Designing a minibinder against a nuclear transport factor 2 family protein

The binder covers a stretch of beta sheet on its target, a nuclear transport factor 2 family protein from Rhodoblastus. Nonpolar side chains lie among charged ones on this surface, and two helices of the 78-residue binder rest against it. All structures and effects described here come from computation, with no experimental measurement.

Target sequence: MTQNDLRGFLPDDPDRLQSDFVRQALDARSDLEKFMGFFHDDATIAIVGGIYDYAFSGVYRGRENILALLRRIDAEIEMSDHRILNLVVDGDKIALRRSTLVRHRGTAAARRLILGNLATMRDGKVAELHEYVDTAWLKKMSGADD

Starting binder sequence: MEESFGWAIMDIVPKFEGENPADVAVQAAWIQVRLKKRGIKKKDRYPLRLKILEKVLGKDEEVIDKVVESYVEKARKN

Computed backbone of the complex, before any changes:
């Protein structure tokens, strides 16, 4: 059913450029130097994990800290096939619900996860990003059940 | 100074423990955008977001929009 397709979600949205921006950023996610180009040098990322003490949860400020975070994540997790499920745009605010195939490199466990991203844009780049993810499966996938 | 979009949503996510935080965050953002576009002032949007989300979490966007409209009409009359 295509009625909930994000393309149909946008007919009254003046920010089609923001939709293109999101697609381009997701497509660039595996190329961290290119991906960081979508962010201001002083941007922040907050990863909001569920109820578990998840190693990647926290607030990361600035290009170097964000890049270090993403390298840590990519060392443990292979992400692919990013699909936009819902996109809400209001001026400089973007809310994204996405589906991403996630595979743990050490255990080969895999699952398609639903992630949420809330972004504040400034001059065409991300100034602030909150990422919401259910970390219970990610923790179990890594074998850290203690 | 105005509260950032992401920080306003972060207060709501913990209130729905056991739910997928991505769903909570994005549907809360959807509701806030709709309330704002309908002219609901910031102080009134806070309590309405939570009340509406409790009713519609996990529902289709059509259901969300219908419920939002119902509360907008109530809020404008009060």
């Amino acid at each position: 059913m295509t009625q909930n397709d994000l393309r149909g979600f946008l007919p009254d949205d003046p920010d089609r450029l923001q939709s293109d921006f999101v697609r381009q950023a997701l497509d660039a996610r595996s190329d961290l130097e290119k991906f960081m180009g979508f962010f201001h040098d002083d941007a922040t990322i907050a990863i909001v994990g569920g109820i578990y003490d998840y190693a990647f949860s926290g607030v990361y400020r600035g290009r170097e800290n964000i890049l270090a975070l993403l390298r840590r994540i990519d060392a443990e997790i292979e992400m692919s096939d990013h699909r936009i499920l819902n996109l809400v745009v209001d001026g400089d605010k973007i809310a994204l619900r996405r589906s991403t195939l996630v595979r743990h490199r050490g255990t080969a466990a895999a699952r398609r996860l639903i992630l949420g991203n809330l972004a504040t844009m400034r001059d065409g780049k991300v100034a602030e990003l909150h990422e919401y993810v259910d970390t219970a499966w990610l923790k179990k996938m890594s074998g850290a059940d203690d | 100074m105005e509260e950032s979009f992401g920080w306003a949503i972060m207060d709501i996510v913990p209130k729905f423990e056991g739910e997928n935080p991505a769903d909570v965050a994005v549907q809360a953002a959807w509701i806030q955008v709709r309330l704002k576009k309908r002219g609901i002032k910031k102080k009134d949007r806070y309590p309405l977001r939570l009340k509406i989300l409790e009713k519609v979490l996990g529902k289709d966007e059509e259901v969300i929009d219908k419920v939002v409209e119902s509360y907008v009409e109530k809020a404008r009359k009060n």

The nonpolar part of the site includes the target's V88, A95, L118 and Y132, alongside its charged D90, K93, R97 and E128. Mutations are always in the binder. Each design is made from, and compared with, the parent sequence, meaning the best one so far.

1. Q: In the binder's second helix, D23 forms a salt bridge with target R97, and V26 rests on target L96, R97 and G116. What does D23L + V26I do? A: Predicted binding is improved, and this becomes the parent sequence. L23 only grazes R97, but I26 spreads over target N86, V88, A95, L96 and R97. Wider nonpolar contact may outweigh the lost salt bridge, though neither mutation is tested alone.

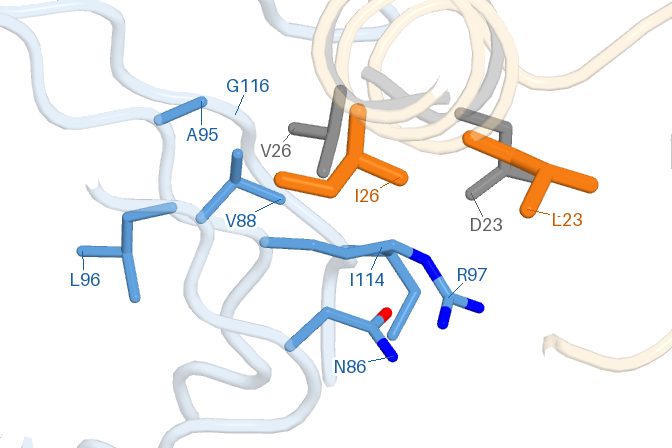
D23L + V26I near target V88, A95, L96 and R97, with old side chains gray, new ones orange and target residues blue. Only one of the repeated predictions is pictured each time, with dashes for its possible hydrogen bonds; the text goes by what most predictions agree on, which may be fewer bonds.

2. Q: Binder A25, in the same helix, touches target Y132. How does A25V fare? A: It brings a predicted gain and is kept. V25 reaches target L118 as well as Y132, and binder A29 now meets target V88, although binder W7 loses contacts. The extra methyl groups probably fill space between nonpolar target side chains.

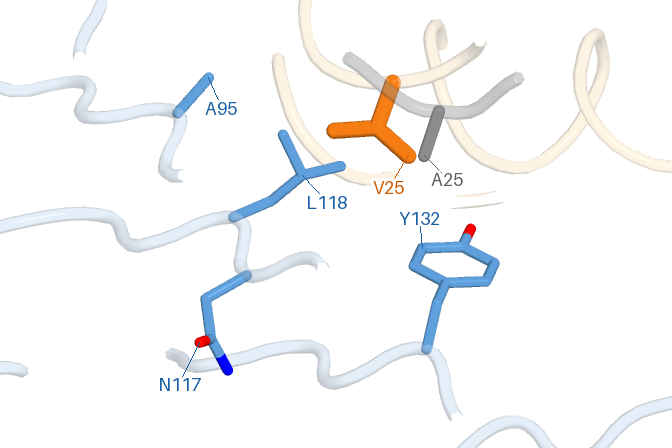
A25V with target A95, L118 and Y132.

3. Q: Binder L23 grazes target R97, while V25 lies against target L118 and Y132. What follows from L23F + V25T? A: Predicted affinity decreases sharply. The binder shifts, F23 meets the target's L6, and T25 keeps the same partners as valine. A hydroxyl in a nonpolar spot could be costly, as could the bulky ring, and this pairing cannot separate the two.

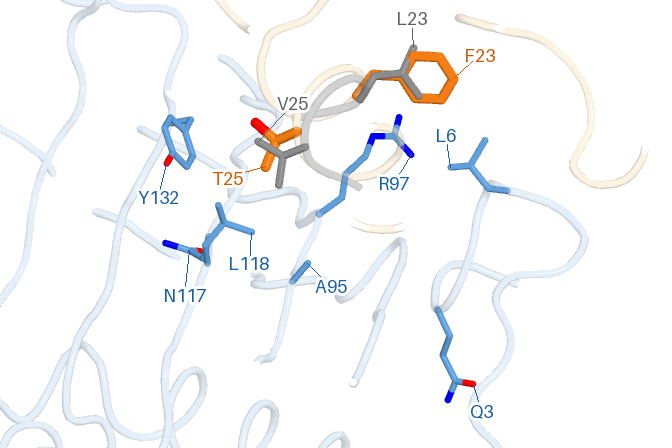
L23F + V25T with target L6, R97, L118 and Y132.

4. Q: E17 sits in a binder loop and has no lasting contact with the target. Does E17N matter? A: Predicted binding is essentially unchanged, so the parent sequence stays. N17 makes no stable contact either, which suggests that the charge here matters little to the interface.

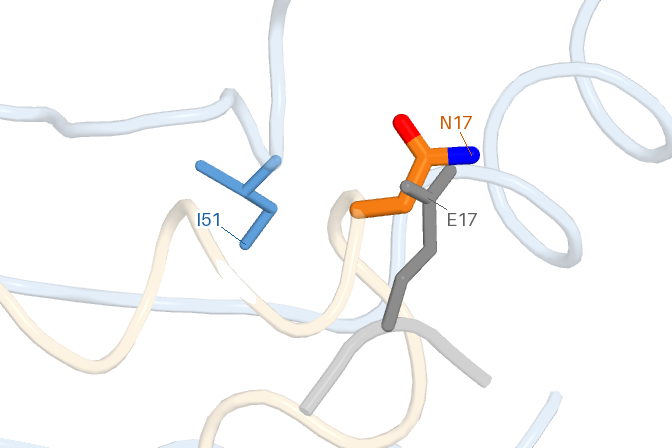
E17N with target I51.

5. Q: Q32, in the binder's second helix, also lacks a regular partner on the target. What comes of Q32W? A: The design outperforms the parent sequence in silico and replaces it. W32 just brushes target D90, and binder S4 gains contact with target K93. The ring may cover a little of the interface's edge, but such light contacts do not fully explain the gain.

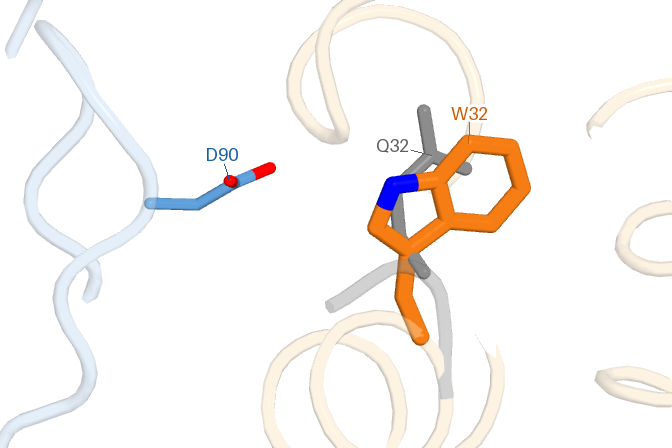
Q32W with target D90.

6. Q: Binder A29, in the second helix, sits against target V88. What is the effect of A29V? A: The result is a predicted loss. V29 touches target A95 as well as V88, but the binder moves, and its F5 leaves target D90 and A95. There seems to be too little room for a branched side chain, so the added contact displaces others.

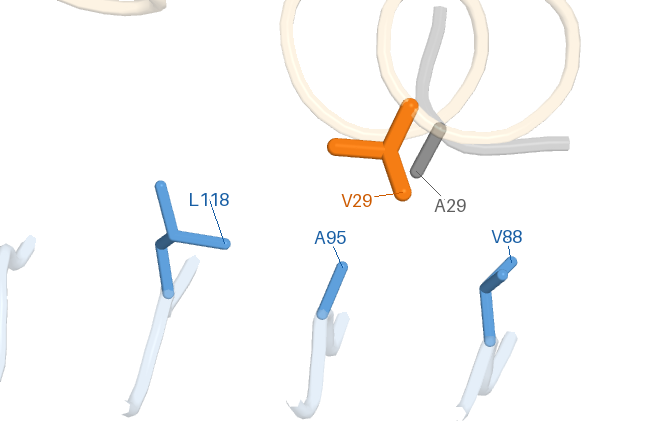
A29V with target V88, A95 and L118.

7. Q: F5, in the binder's first helix, lies across target D90, K93, A95 and L118, and L23 grazes target R97. How does F5V + L23F compare? A: Predicted binding is greatly reduced. V5 retains only K93, F23 settles on R97, and binder W30 loses target V88. Valine is probably too short to cover the ring's patch, although L23F may share the blame.

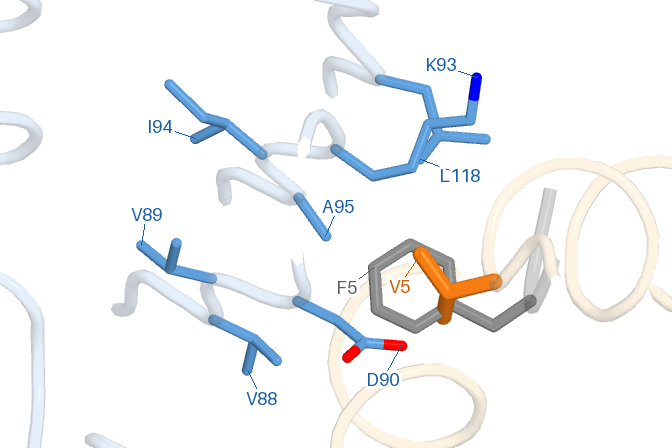
F5V with target D90, K93, A95 and L118.

8. Q: Starting again from binder F5 on that patch and L23 beside target R97, what does F5D + L23F give? A: A large predicted loss. The binder repositions, with D5 touching only target K93 and F23 against R97. Aspartate likely suits the nonpolar A95 and L118 poorly. Every design so far with L23F has fared very badly, which makes it suspect, but it never appears alone.

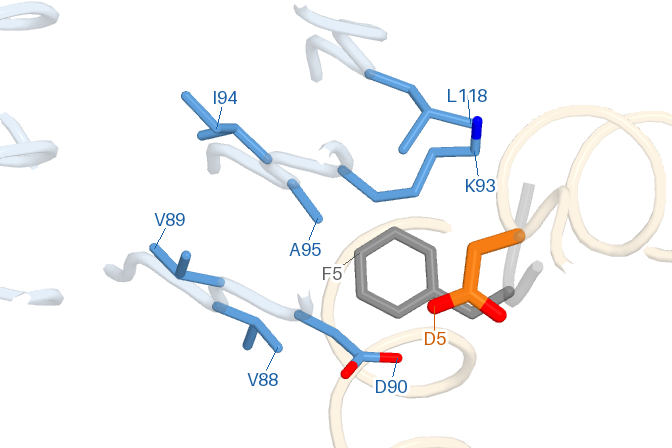
F5D with target D90, K93, A95 and L118.

9. Q: In the second helix, binder A22 contacts target R97, I114 and L115, and K36 forms a salt bridge with target D90. What happens with A22V + K36Y? A: The design underperforms badly in silico. V22 keeps the same neighbors, Y36 rests on D90 without a salt bridge, and the binder's placement changes. Losing the charge pair may contribute, as may crowding at position 22.

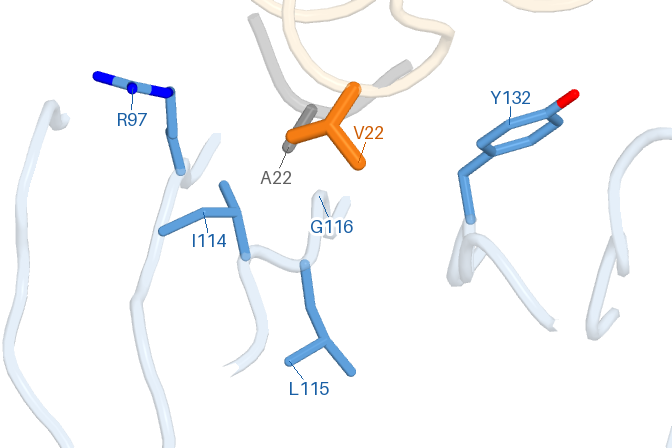
A22V with target R97, I114 and L115.

10. Q: Binder F5 spans target D90, K93, A95 and L118, while V13, further along the first helix, touches target Y132. Where does F5L + V13Y lead? A: Predicted affinity decreases. L5 holds only K93, and Y13 stays on Y132 without finding new partners. Nonpolar character alone appears insufficient at position 5, though the tyrosine's share of the loss is unknown.

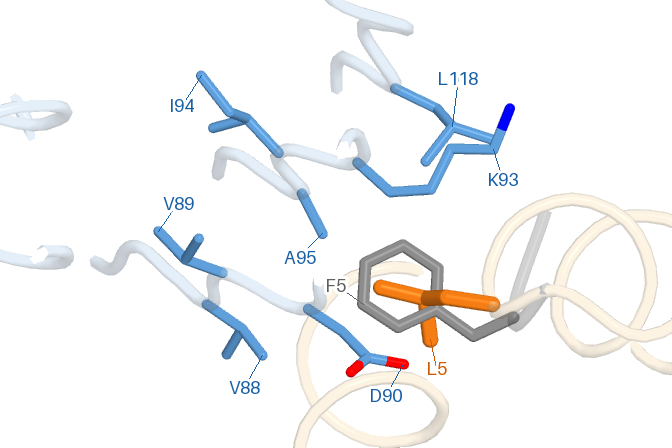
F5L with target D90, K93, A95 and L118.

11. Q: With binder F5 on its usual patch and K36 paired with target D90, what does F5H + K36A do? A: Predicted binding is reduced. H5 touches target K93 and L118, A36 has no stable contact, and the binder shifts so that its W7 meets target D90, K93 and I94. The smaller, more polar ring and the missing salt bridge are both plausible causes.

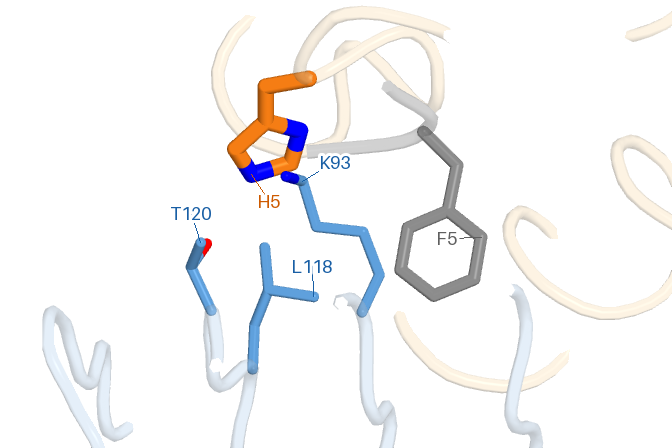
F5H with target K93, L118 and T120, the old binder overlaid on the new pose.

12. Q: Binder F5 covers target D90, K93, A95 and L118, and V13 meets target Y132. How does the charged pair F5K + V13E perform? A: It underperforms the parent sequence in silico. The binder moves and K5 makes no lasting contact, while E13 remains against Y132. As with the other replacements for F5, lost coverage of the sheet is a likely factor, though V13E may add to it.

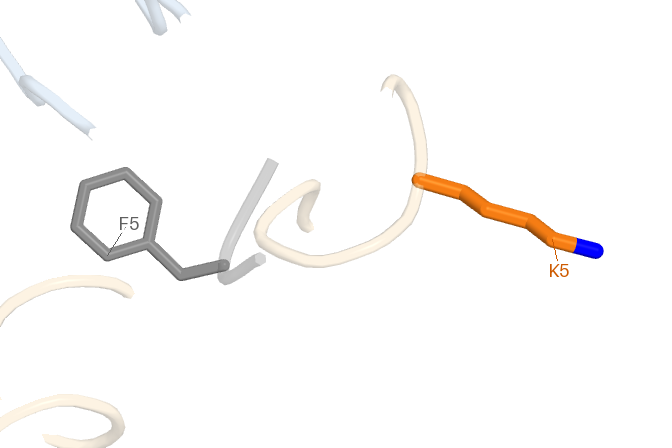
F5K, with the old binder overlaid on the new pose and no target residue near enough to draw.

13. Q: Binder N20, in a loop, lightly touches target I114, and K36 pairs with target D90. What results from N20W + K36Y? A: Predicted affinity falls steeply. Neither new ring finds a steady partner, and in the altered pose binder I9 loses target L118 and binder A22 loses target I114. Each design that removes K36 does worse, which hints that its salt bridge matters, but each also carries another mutation.

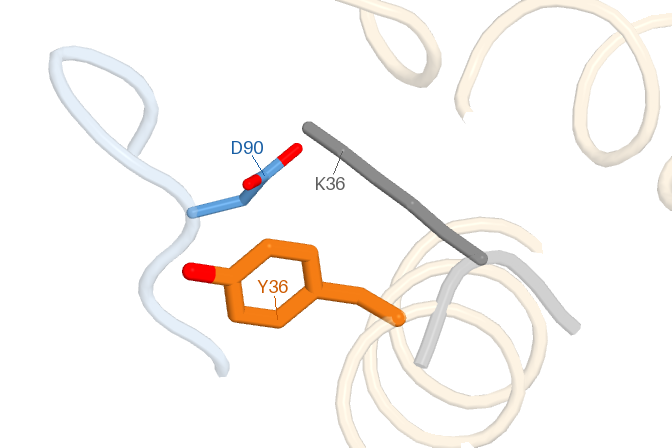
K36Y with target D90.

14. Q: In the second helix, binder A29 touches target V88, and V33 touches target V88 and D90. What about A29L + V33E? A: The predicted loss is large. No reliable binding arrangement emerges, so new contacts cannot be described. Leucine may overfill a spot where even valine seemed too big, and glutamate would bring negative charge close to D90.

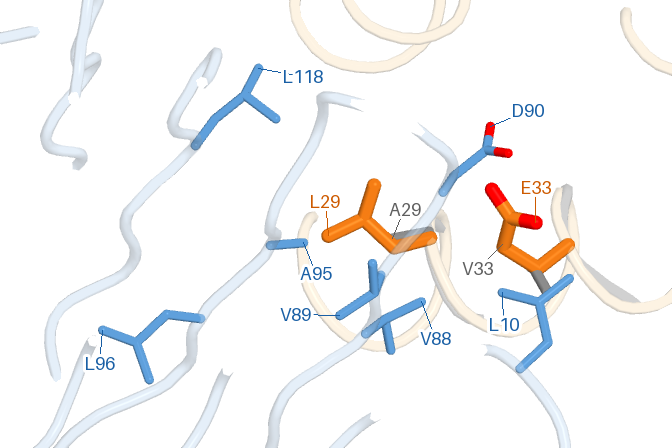
A29L + V33E with target V88, D90 and A95, the variant overlaid on the earlier design's pose.

15. Q: G6, in the binder's first helix, makes only faint contact with target K93 and L118, and loop residue I40 makes none that lasts. What does G6L + I40V do? A: Predicted affinity increases, and both mutations enter the parent sequence. L6 sits against K93 and L118, while V40 still has no steady partner. Leucine adds nonpolar surface and favors a helix more than glycine does, making it the likelier contributor, though it is not tested alone.

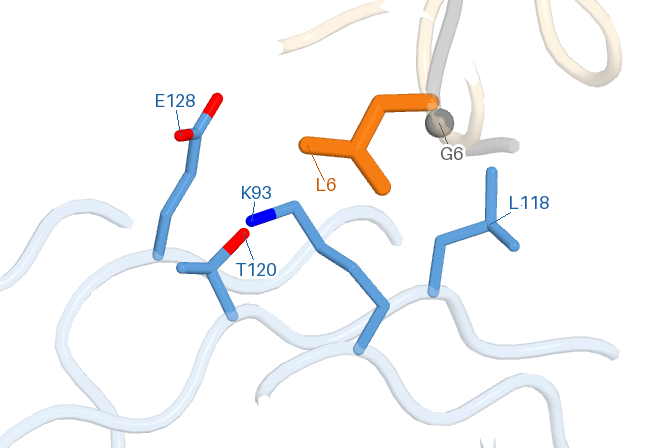
G6L with target K93, L118, T120 and E128.

16. Q: Binder I9, in the first helix, rests on target L118, and A22 on target R97, I114 and L115. How does I9V + A22D turn out? A: Predicted binding is about the same, and the parent sequence is retained. V9 still touches L118, and D22 keeps alanine's neighbors while adding a salt bridge with R97. That bridge may be offset by the cost of removing water from the charge, or by the shorter side chain at position 9.

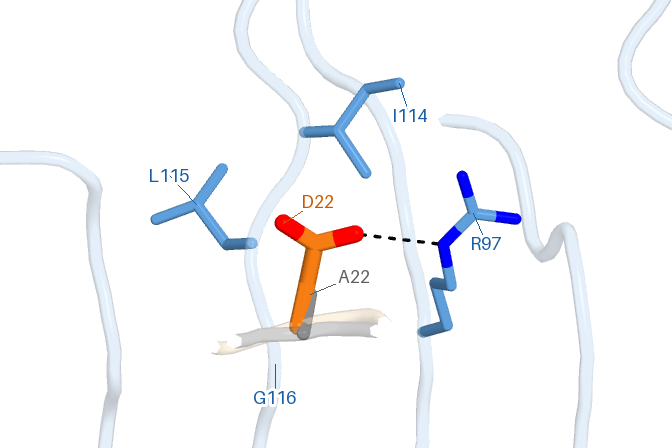
A22D with target R97, I114 and L115.

The best overall is design 15, which carries G6L + D23L + A25V + V26I + Q32W + I40V. It far outperforms the starting binder in silico, and its interface is predicted with confidence.

Final binder sequence: MEESFLWAIMDIVPKFEGENPALVVIQAAWIWVRLKKRGVKKKDRYPLRLKILEKVLGKDEEVIDKVVESYVEKARKN

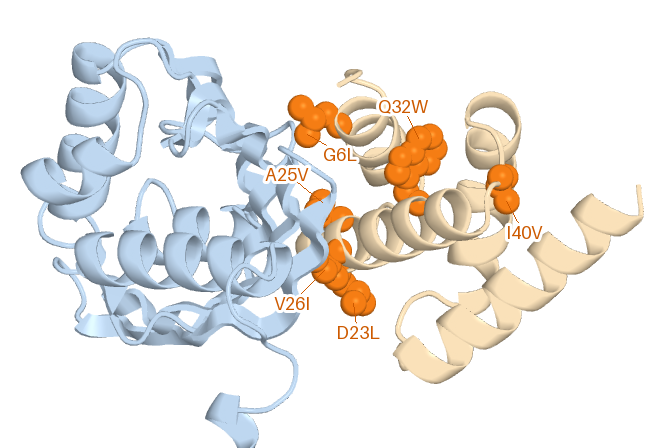
The final complex, with the target pale blue, the binder pale orange and side chains that differ from the start shown as orange spheres.

The predictions favor a closely fitted, mostly nonpolar binder face on this sheet. In the first helix, they favor phenylalanine at position 5 over target D90, K93 and A95, with L6 and I9 on target L118. Binder M10 meets target H130, and V13 meets target Y132. In the second helix, they favor valine at 25 against target L118 and Y132, isoleucine at 26 across the target's V88, A95 and R97 region, and a small alanine at 29, which joins W30 and V33 around target V88.

At the edges, the predictions favor tryptophan at binder position 32 and, less certainly, lysine at 36, both near target D90. A salt bridge to target R97 appears optional. They disfavor enlarging binder position 29 and, on the evidence of paired mutations only, replacing F5, putting phenylalanine at 23, or introducing polar or charged side chains at 25 or 33.